The surface covered here is a patch of β-strands and connecting loops on a DUF5640 domain-containing protein from an unclassified Oribacterium. A helical minibinder of 91 residues lies across it. Every structure and outcome below is computed, and none has been tested at the bench.

Target: MEDLEGLWSIDEITSYRFKKNGTGALVLPEHSYSFTYTLEEDILEMDFEKEKLRDSTFKVSVVDGVMNLQCLDEFFENEFVLEKSED

Starting binder: SRRERRERFREHRDEFEIYEAAVEERYEAFMDIIKNPELSKEEKRAAIREAYREILKEKGVTDEEAIEALVDYAAGPGGRILLGQLYKPAQ

Each step edits the working design, the best so far, and is compared with it. Edited residues are always the binder's, and the partners they touch are the target's.

What do Arg10→His, Tyr73→Trp, Gly84→Trp and Pro89→Gln do together? Arg10 grazes Glu30, Tyr73 contacts Asp11, Ile13 and Thr14, Gly84 skims Arg54 and Phe76, and Pro89 rests on Phe75.

Result: The set underperforms in silico. Trp84 reaches Phe58, Cys71 and Asp73, and His10 hydrogen-bonds to Glu30, but Gln89 lets go of Phe75. Added contact evidently guarantees nothing.

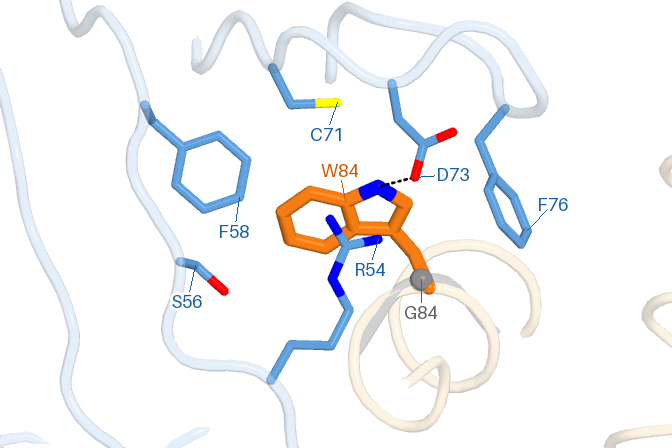
Gly84→Trp near Arg54, Phe58 and Phe76, with the old side chain gray, the new one orange and target residues blue. Only one of the repeated predictions is pictured each time, with dashes for its possible hydrogen bonds; the text counts only contacts that most of the models share.

How about Phe9→Trp, Arg80→Pro, Ile81→Phe and Lys88→Asp? Phe9 touches Ile13, Arg80 lies against Asn78 and Phe80, Ile81 nestles among Ile10, Tyr16 and Phe80, and Lys88 brushes Glu51, Lys52 and Leu53.

Result: It underperforms badly in silico, with no reliable placement on the target. Proline may distort the fourth helix, and phenylalanine may crowd isoleucine's niche.

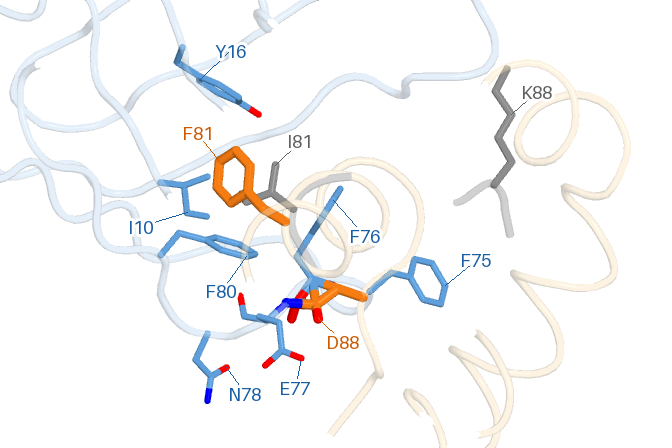
Ile81→Phe and Lys88→Asp, with target Ile10, Tyr16 and Phe80.

What follows from Glu20→Leu, Tyr73→Phe, Leu82→Gln and Pro89→Glu? Glu20 hydrogen-bonds to His31 and Tyr33, as Tyr73 does to Thr14. Leu82 skims Leu26 and Leu28, and Pro89 meets Phe75.

Result: The variant heavily underperforms in silico, and its position is uncertain. Neither Leu20 nor Phe73 has a side chain that can hydrogen-bond, which may contribute.

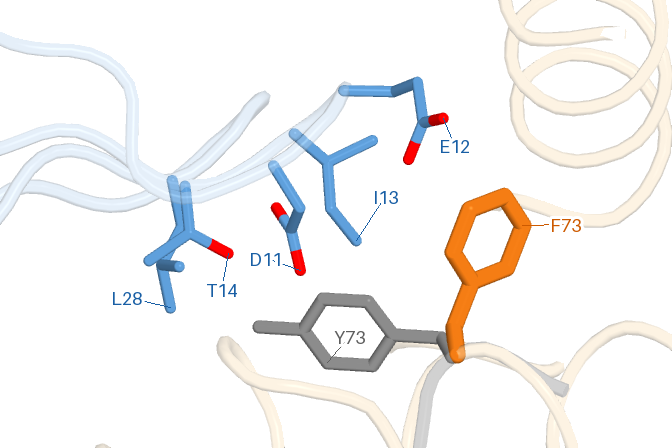
Tyr73→Phe beside target Asp11, Ile13 and Thr14.

How do Ile48→Leu, Tyr73→Trp and Gln85→Met fare? Ile48 is off the interface, and Tyr73 contacts Asp11, Ile13 and Thr14. Gln85 hydrogen-bonds to Tyr16 and Ser56 while touching Leu26 and Phe48.

Result: This trio outperforms the start in silico and becomes the working design. Trp73 keeps the Thr14 bond and reaches Leu28. Met85 sits among Leu26, Tyr33, Phe48 and Leu53, retaining a backbone bond to Arg54. That oily pocket plausibly prefers methionine to an amide, though the credit cannot be divided.

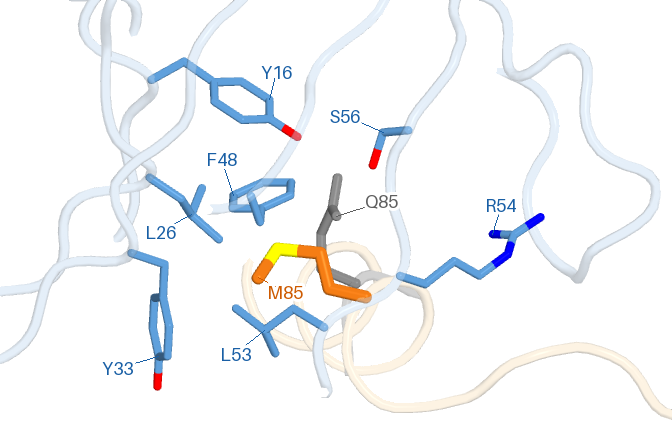
Gln85→Met among target Leu26, Tyr33, Phe48 and Leu53.

What happens with Phe9→Met, Phe16→Trp and Trp73→Tyr? All three old rings touch Leu28, with Phe9 also covering Ile13 and Pro29, and Phe16 meeting His31.

Result: In silico, the combination underperforms. Met9 and Tyr73 fall short of Leu28, and Trp16 loses His31, suggesting a looser hydrophobic cluster.

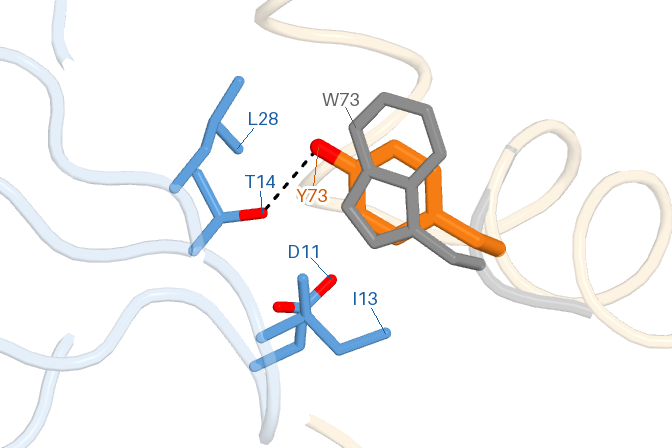
Trp73→Tyr near target Ile13, Thr14 and Leu28.

And Arg5→Lys, Phe9→Glu, Leu82→Met and Pro89→Ile? Arg5 forms a salt bridge with Glu12, Phe9 covers Ile13, Leu28 and Pro29, Leu82 touches Tyr33, and Pro89 now has no steady partner.

Result: These edits underperform in silico. Met82 adds Leu28, but Lys5 drops the salt bridge and Glu9 lands near Glu30, where like charges probably repel.

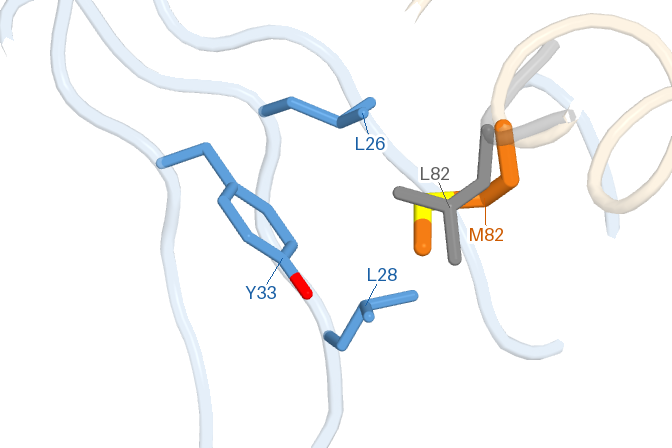
Leu82→Met beside target Leu26, Leu28 and Tyr33.

Where do Phe9→Arg, Ile34→Val, Pro77→Tyr and Ile81→Thr lead? Phe9 covers the Ile13 patch, Ile34 touches Phe76, Pro77 meets Ile10, and Ile81 contacts Ile10, Tyr16, Leu26 and Phe80.

Result: The design underperforms by a wide margin in silico, without a dependable pose. Polar replacements at two hydrophobic contacts are a likely cause.

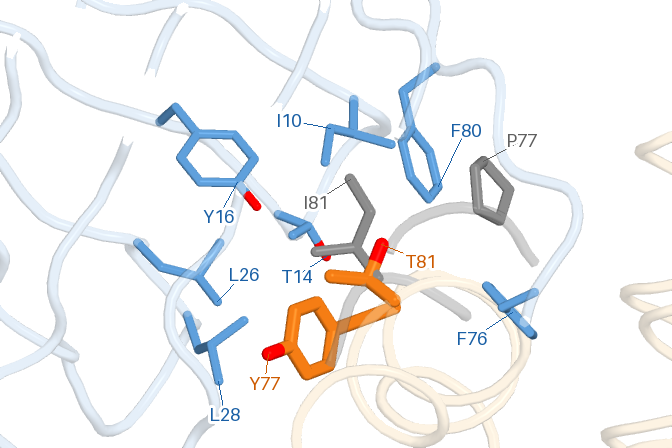
Ile81→Thr and Pro77→Tyr near target Ile10, Tyr16 and Phe80.

What of Phe9→Leu with Glu24→Ile? Phe9 spans Ile13, Leu28 and Pro29, while Glu24 pairs with Lys52.

Result: The pair underperforms in silico. Leu9 reaches only Ile13, and Ile24 cannot form the salt bridge. Either loss could be responsible.

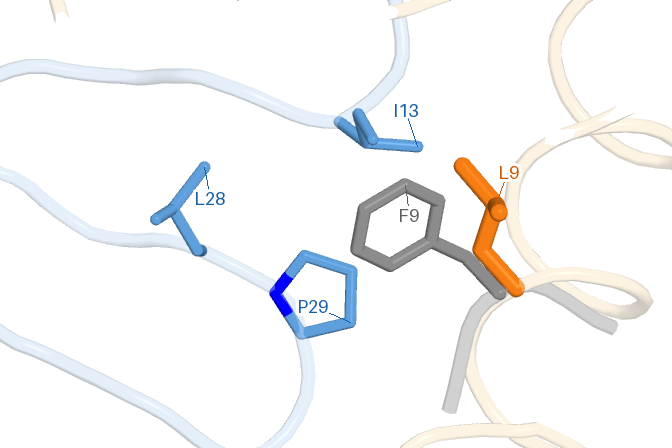
Phe9→Leu with target Ile13, Leu28 and Pro29.

How does the binder take Ile34→Leu, Gly78→Met and Leu82→Ala? Ile34 touches Phe76, Gly78's backbone hydrogen-bonds to Asp11, and Leu82 leans on Tyr33.

Result: It strongly underperforms in silico and finds no convincing placement. A side chain at 78 may block the backbone's close approach, while alanine strips away packing surface.

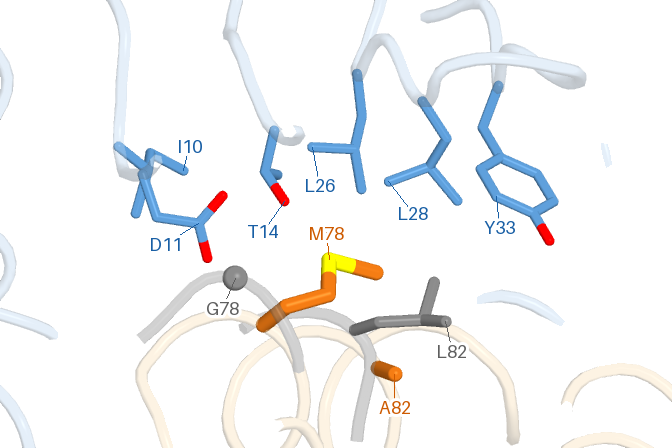
Gly78→Met and Leu82→Ala near target Asp11, Leu26 and Tyr33.

What comes of Gly78→Tyr, Leu83→Met and Gly84→Phe? Gly78 bonds to Asp11, Leu83 touches Phe76, and Gly84 grazes Arg54, Phe75 and Phe76.

Result: With no trustworthy pose, this set severely underperforms in silico. Rings in place of both glycines may hold the fourth helix off the surface.

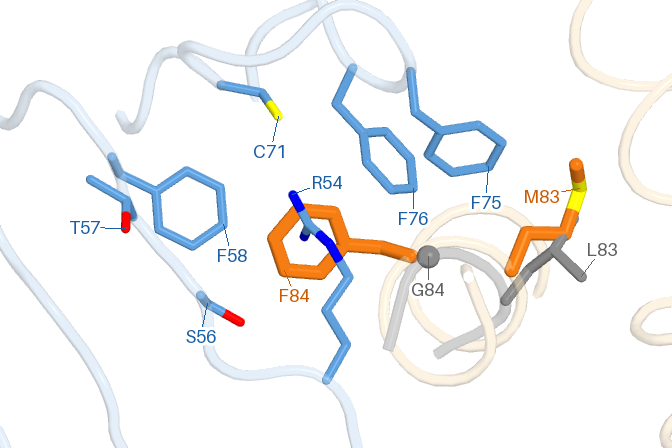
Gly84→Phe and Leu83→Met near target Arg54, Phe58 and Phe76.

How about Phe16→Gln, Glu20→Phe, Gly78→Asn and Met85→Val? Phe16 contacts Leu28 and His31, Glu20 bonds to Tyr33, Gly78 bonds to Asp11, and Met85 fills the Phe48 pocket.

Result: The variant underperforms drastically in silico, its position unresolved. Short, branched valine probably underfills the pocket, though any of these edits could contribute.

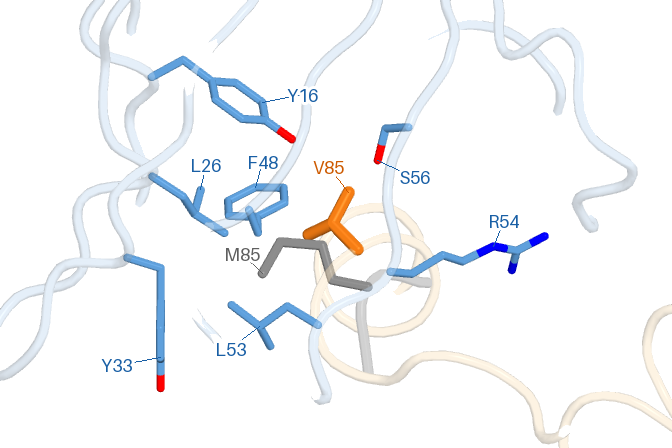
Met85→Val among target Leu26, Tyr33 and Phe48.

What do Leu82→Gln and Tyr87→Asp bring? Leu82 rests against Tyr33, while Tyr87 only brushes Arg54 and Phe75.

Result: In silico, they underperform by a large margin. Gln82 hydrogen-bonds to Tyr33 and touches Leu28, Asp87 meets Phe75, and the binder's Phe9 slips off Leu28. Burying an amide may cost more than its bond repays.

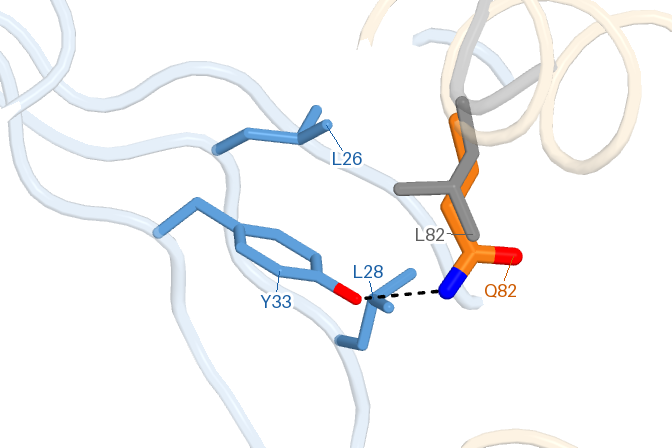
Leu82→Gln beside target Leu26, Leu28 and Tyr33.

What about Leu83→Phe and Met85→Gln? Leu83 touches Phe76, and Met85 contacts Leu26, Tyr33, Phe48 and Leu53.

Result: This pairing underperforms in silico. Phe83 finds no steady partner, and Gln85 regains its bonds to Tyr16 and Ser56 but loses Tyr33. The pocket again seems to prefer a nonpolar occupant.

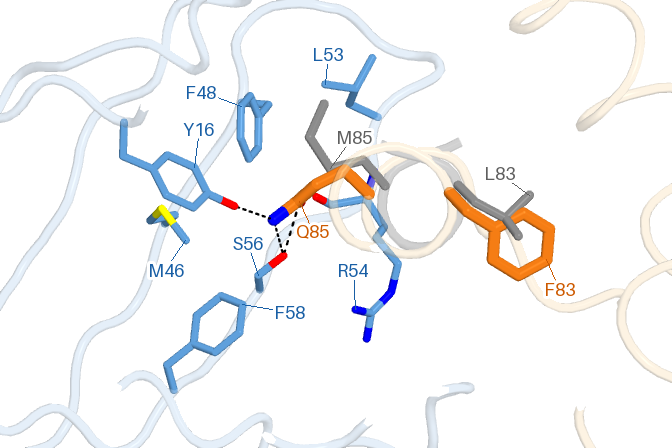
Met85→Gln and Leu83→Phe with target Tyr16, Phe48 and Ser56.

How do Arg13→Asn, Glu20→Gly, Leu82→Glu and Lys88→Arg play out? Arg13 lies against Glu30, Glu20 and Leu82 both engage Tyr33, and Lys88 has no stable contact.

Result: The design greatly underperforms in silico and cannot be placed reliably. Glu82 would bring charge into a hydrophobic area, and Gly20 may loosen the first helix.

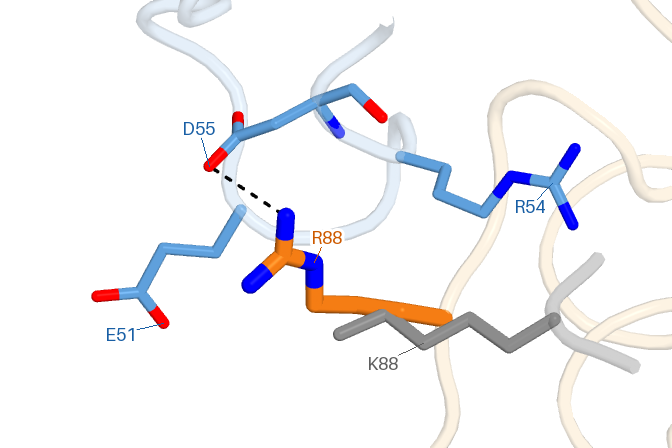
Lys88→Arg near target Glu51, Arg54 and Asp55.

What changes with Arg13→Ser and Ala69→Phe? Arg13 lies against Glu30, and Ala69 makes no steady contact.

Result: The pair outperforms the working design in silico, and both edits carry forward. Ser13 hydrogen-bonds to His31, while Phe69 joins the binder's rings around target Ile13. A short polar group and extra hydrophobic cover could each help.

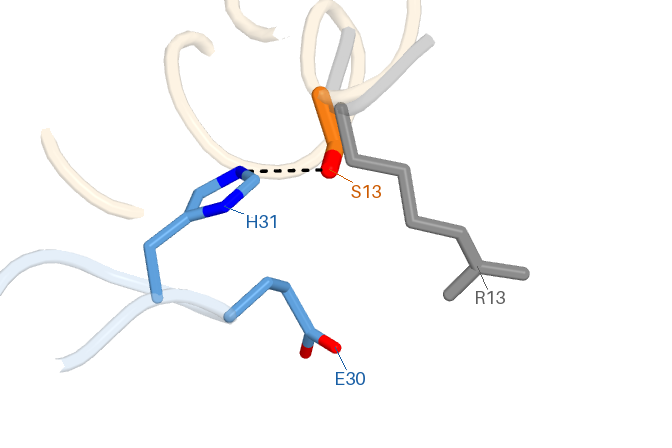
Arg13→Ser beside target Glu30 and His31.

And Phe9→Trp, Ser13→Met, Glu17→Asp and Pro77→Thr? Phe9 covers Ile13, Leu28 and Pro29, Ser13 and Glu17 engage His31, and Pro77 touches Ile10.

Result: The set underperforms in silico. Trp9 keeps the old partners and bonds to Pro29's backbone, and Asp17 takes over bonding to His31. However, the binder's Ile81 loses Tyr16 and Leu26, which may outweigh those gains.

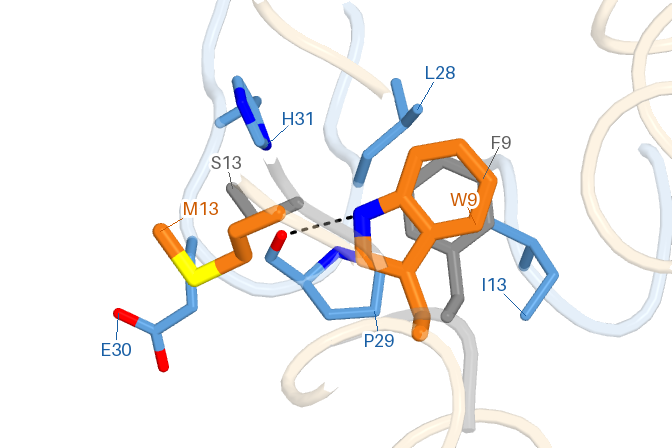
Phe9→Trp and Ser13→Met near target Ile13, Pro29 and His31.

What is the effect of Arg6→Lys and Tyr87→Asp? Arg6 bonds to Ile13's backbone and touches Pro29, while Tyr87 grazes Arg54.

Result: The variant roughly ties in silico and is not kept. Asp87 forms a salt bridge with Arg54, but Lys6 loses the backbone bond and the binder's Glu24 parts from Lys52. These effects may cancel.

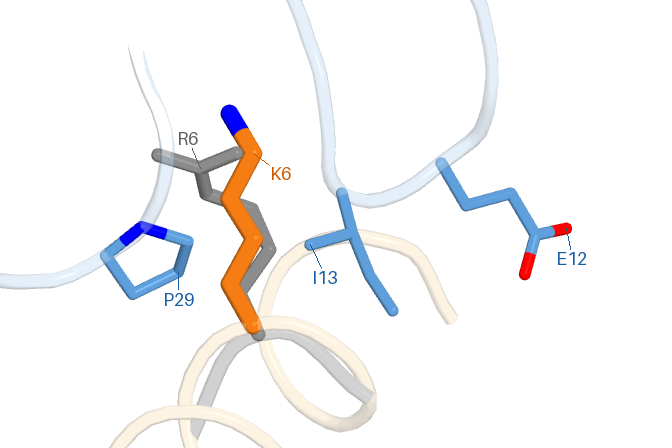
Arg6→Lys near target Glu12, Ile13 and Pro29.

How do Ile55→Ala, Leu83→Phe, Gly84→Lys and Tyr87→Asp fare? Ile55 is off the interface, Leu83 skims Phe75, Gly84 skims Arg54 and Phe75, and Tyr87 brushes Arg54.

Result: Together they outperform the working design in silico and are all kept. Lys84 stretches along Phe58, Cys71 and Phe76 to a salt bridge with Asp73, Asp87 pairs with Arg54, and Phe83 meets Phe76. Lysine's oily stem and charged tip seem to suit this site better than the rings tried earlier, though no step isolates it.

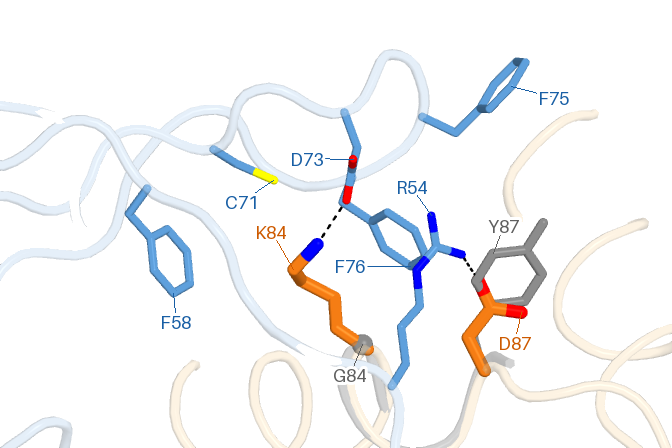
Gly84→Lys and Tyr87→Asp with target Arg54, Phe58, Asp73 and Phe76.

What happens with Phe9→Tyr, Arg10→Asn and Met31→Leu? Phe9 covers Ile13, Leu28 and Pro29, Arg10 touches Pro29 and pairs with Glu30, and Met31 meets Phe76.

Result: The trio sharply underperforms in silico. Tyr9 loses Leu28, Asn10 only grazes Glu30, and Leu31 leaves Phe76. Losses at both ends of the first helix probably add up.

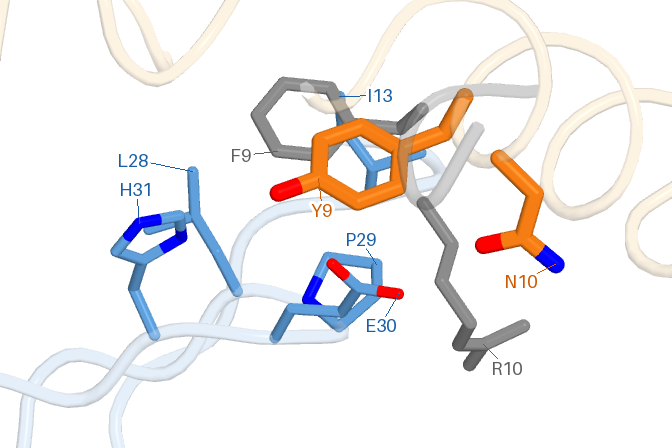
Phe9→Tyr and Arg10→Asn near target Leu28, Pro29 and Glu30.

The best design overall carries Arg13→Ser, Ile48→Leu, Ile55→Ala, Ala69→Phe, Tyr73→Trp, Leu83→Phe, Gly84→Lys, Gln85→Met and Tyr87→Asp. It far outperforms the start in silico, and its interface is predicted with confidence.

Final binder: SRRERRERFREHSDEFEIYEAAVEERYEAFMDIIKNPELSKEEKRAALREAYREALKEKGVTDEEAIEFLVDWAAGPGGRILFKMLDKPAQ

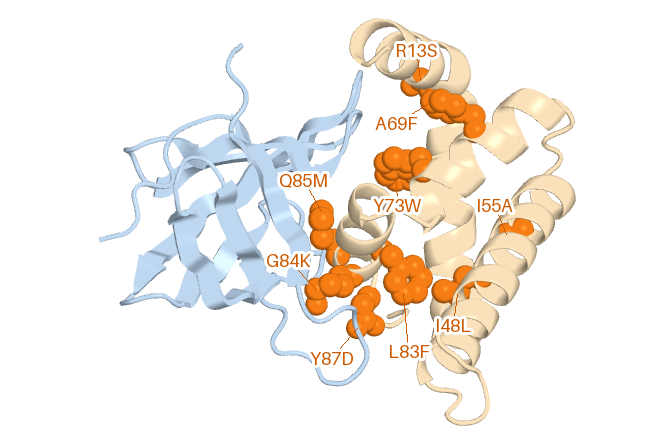
The final complex, target pale blue and binder pale orange, with side chains that differ from the start as orange spheres.

What does this target want from a binder? The predictions favor aromatic cover over target Ile13 and Leu28, supplied by Phe9, Phe16, Phe69 and Trp73. Along the strands they favor nonpolar Ile81, Leu82 and Met85, with Gly78 leaving room for a backbone bond to target Asp11. Around the rim they favor matched polar partners: binder Arg5 with target Glu12, Arg10 with Glu30, Ser13 with His31, Glu20 with Tyr33, Glu24 with Lys52, Lys84 with Asp73, and Asp87 with Arg54.

Since edits always came in groups, the warnings are inferences too. The predictions argue against replacing the binder's Phe9, adding any side chain at 78, putting polar groups at 81, 82 or 85, or placing a bulky ring at 84.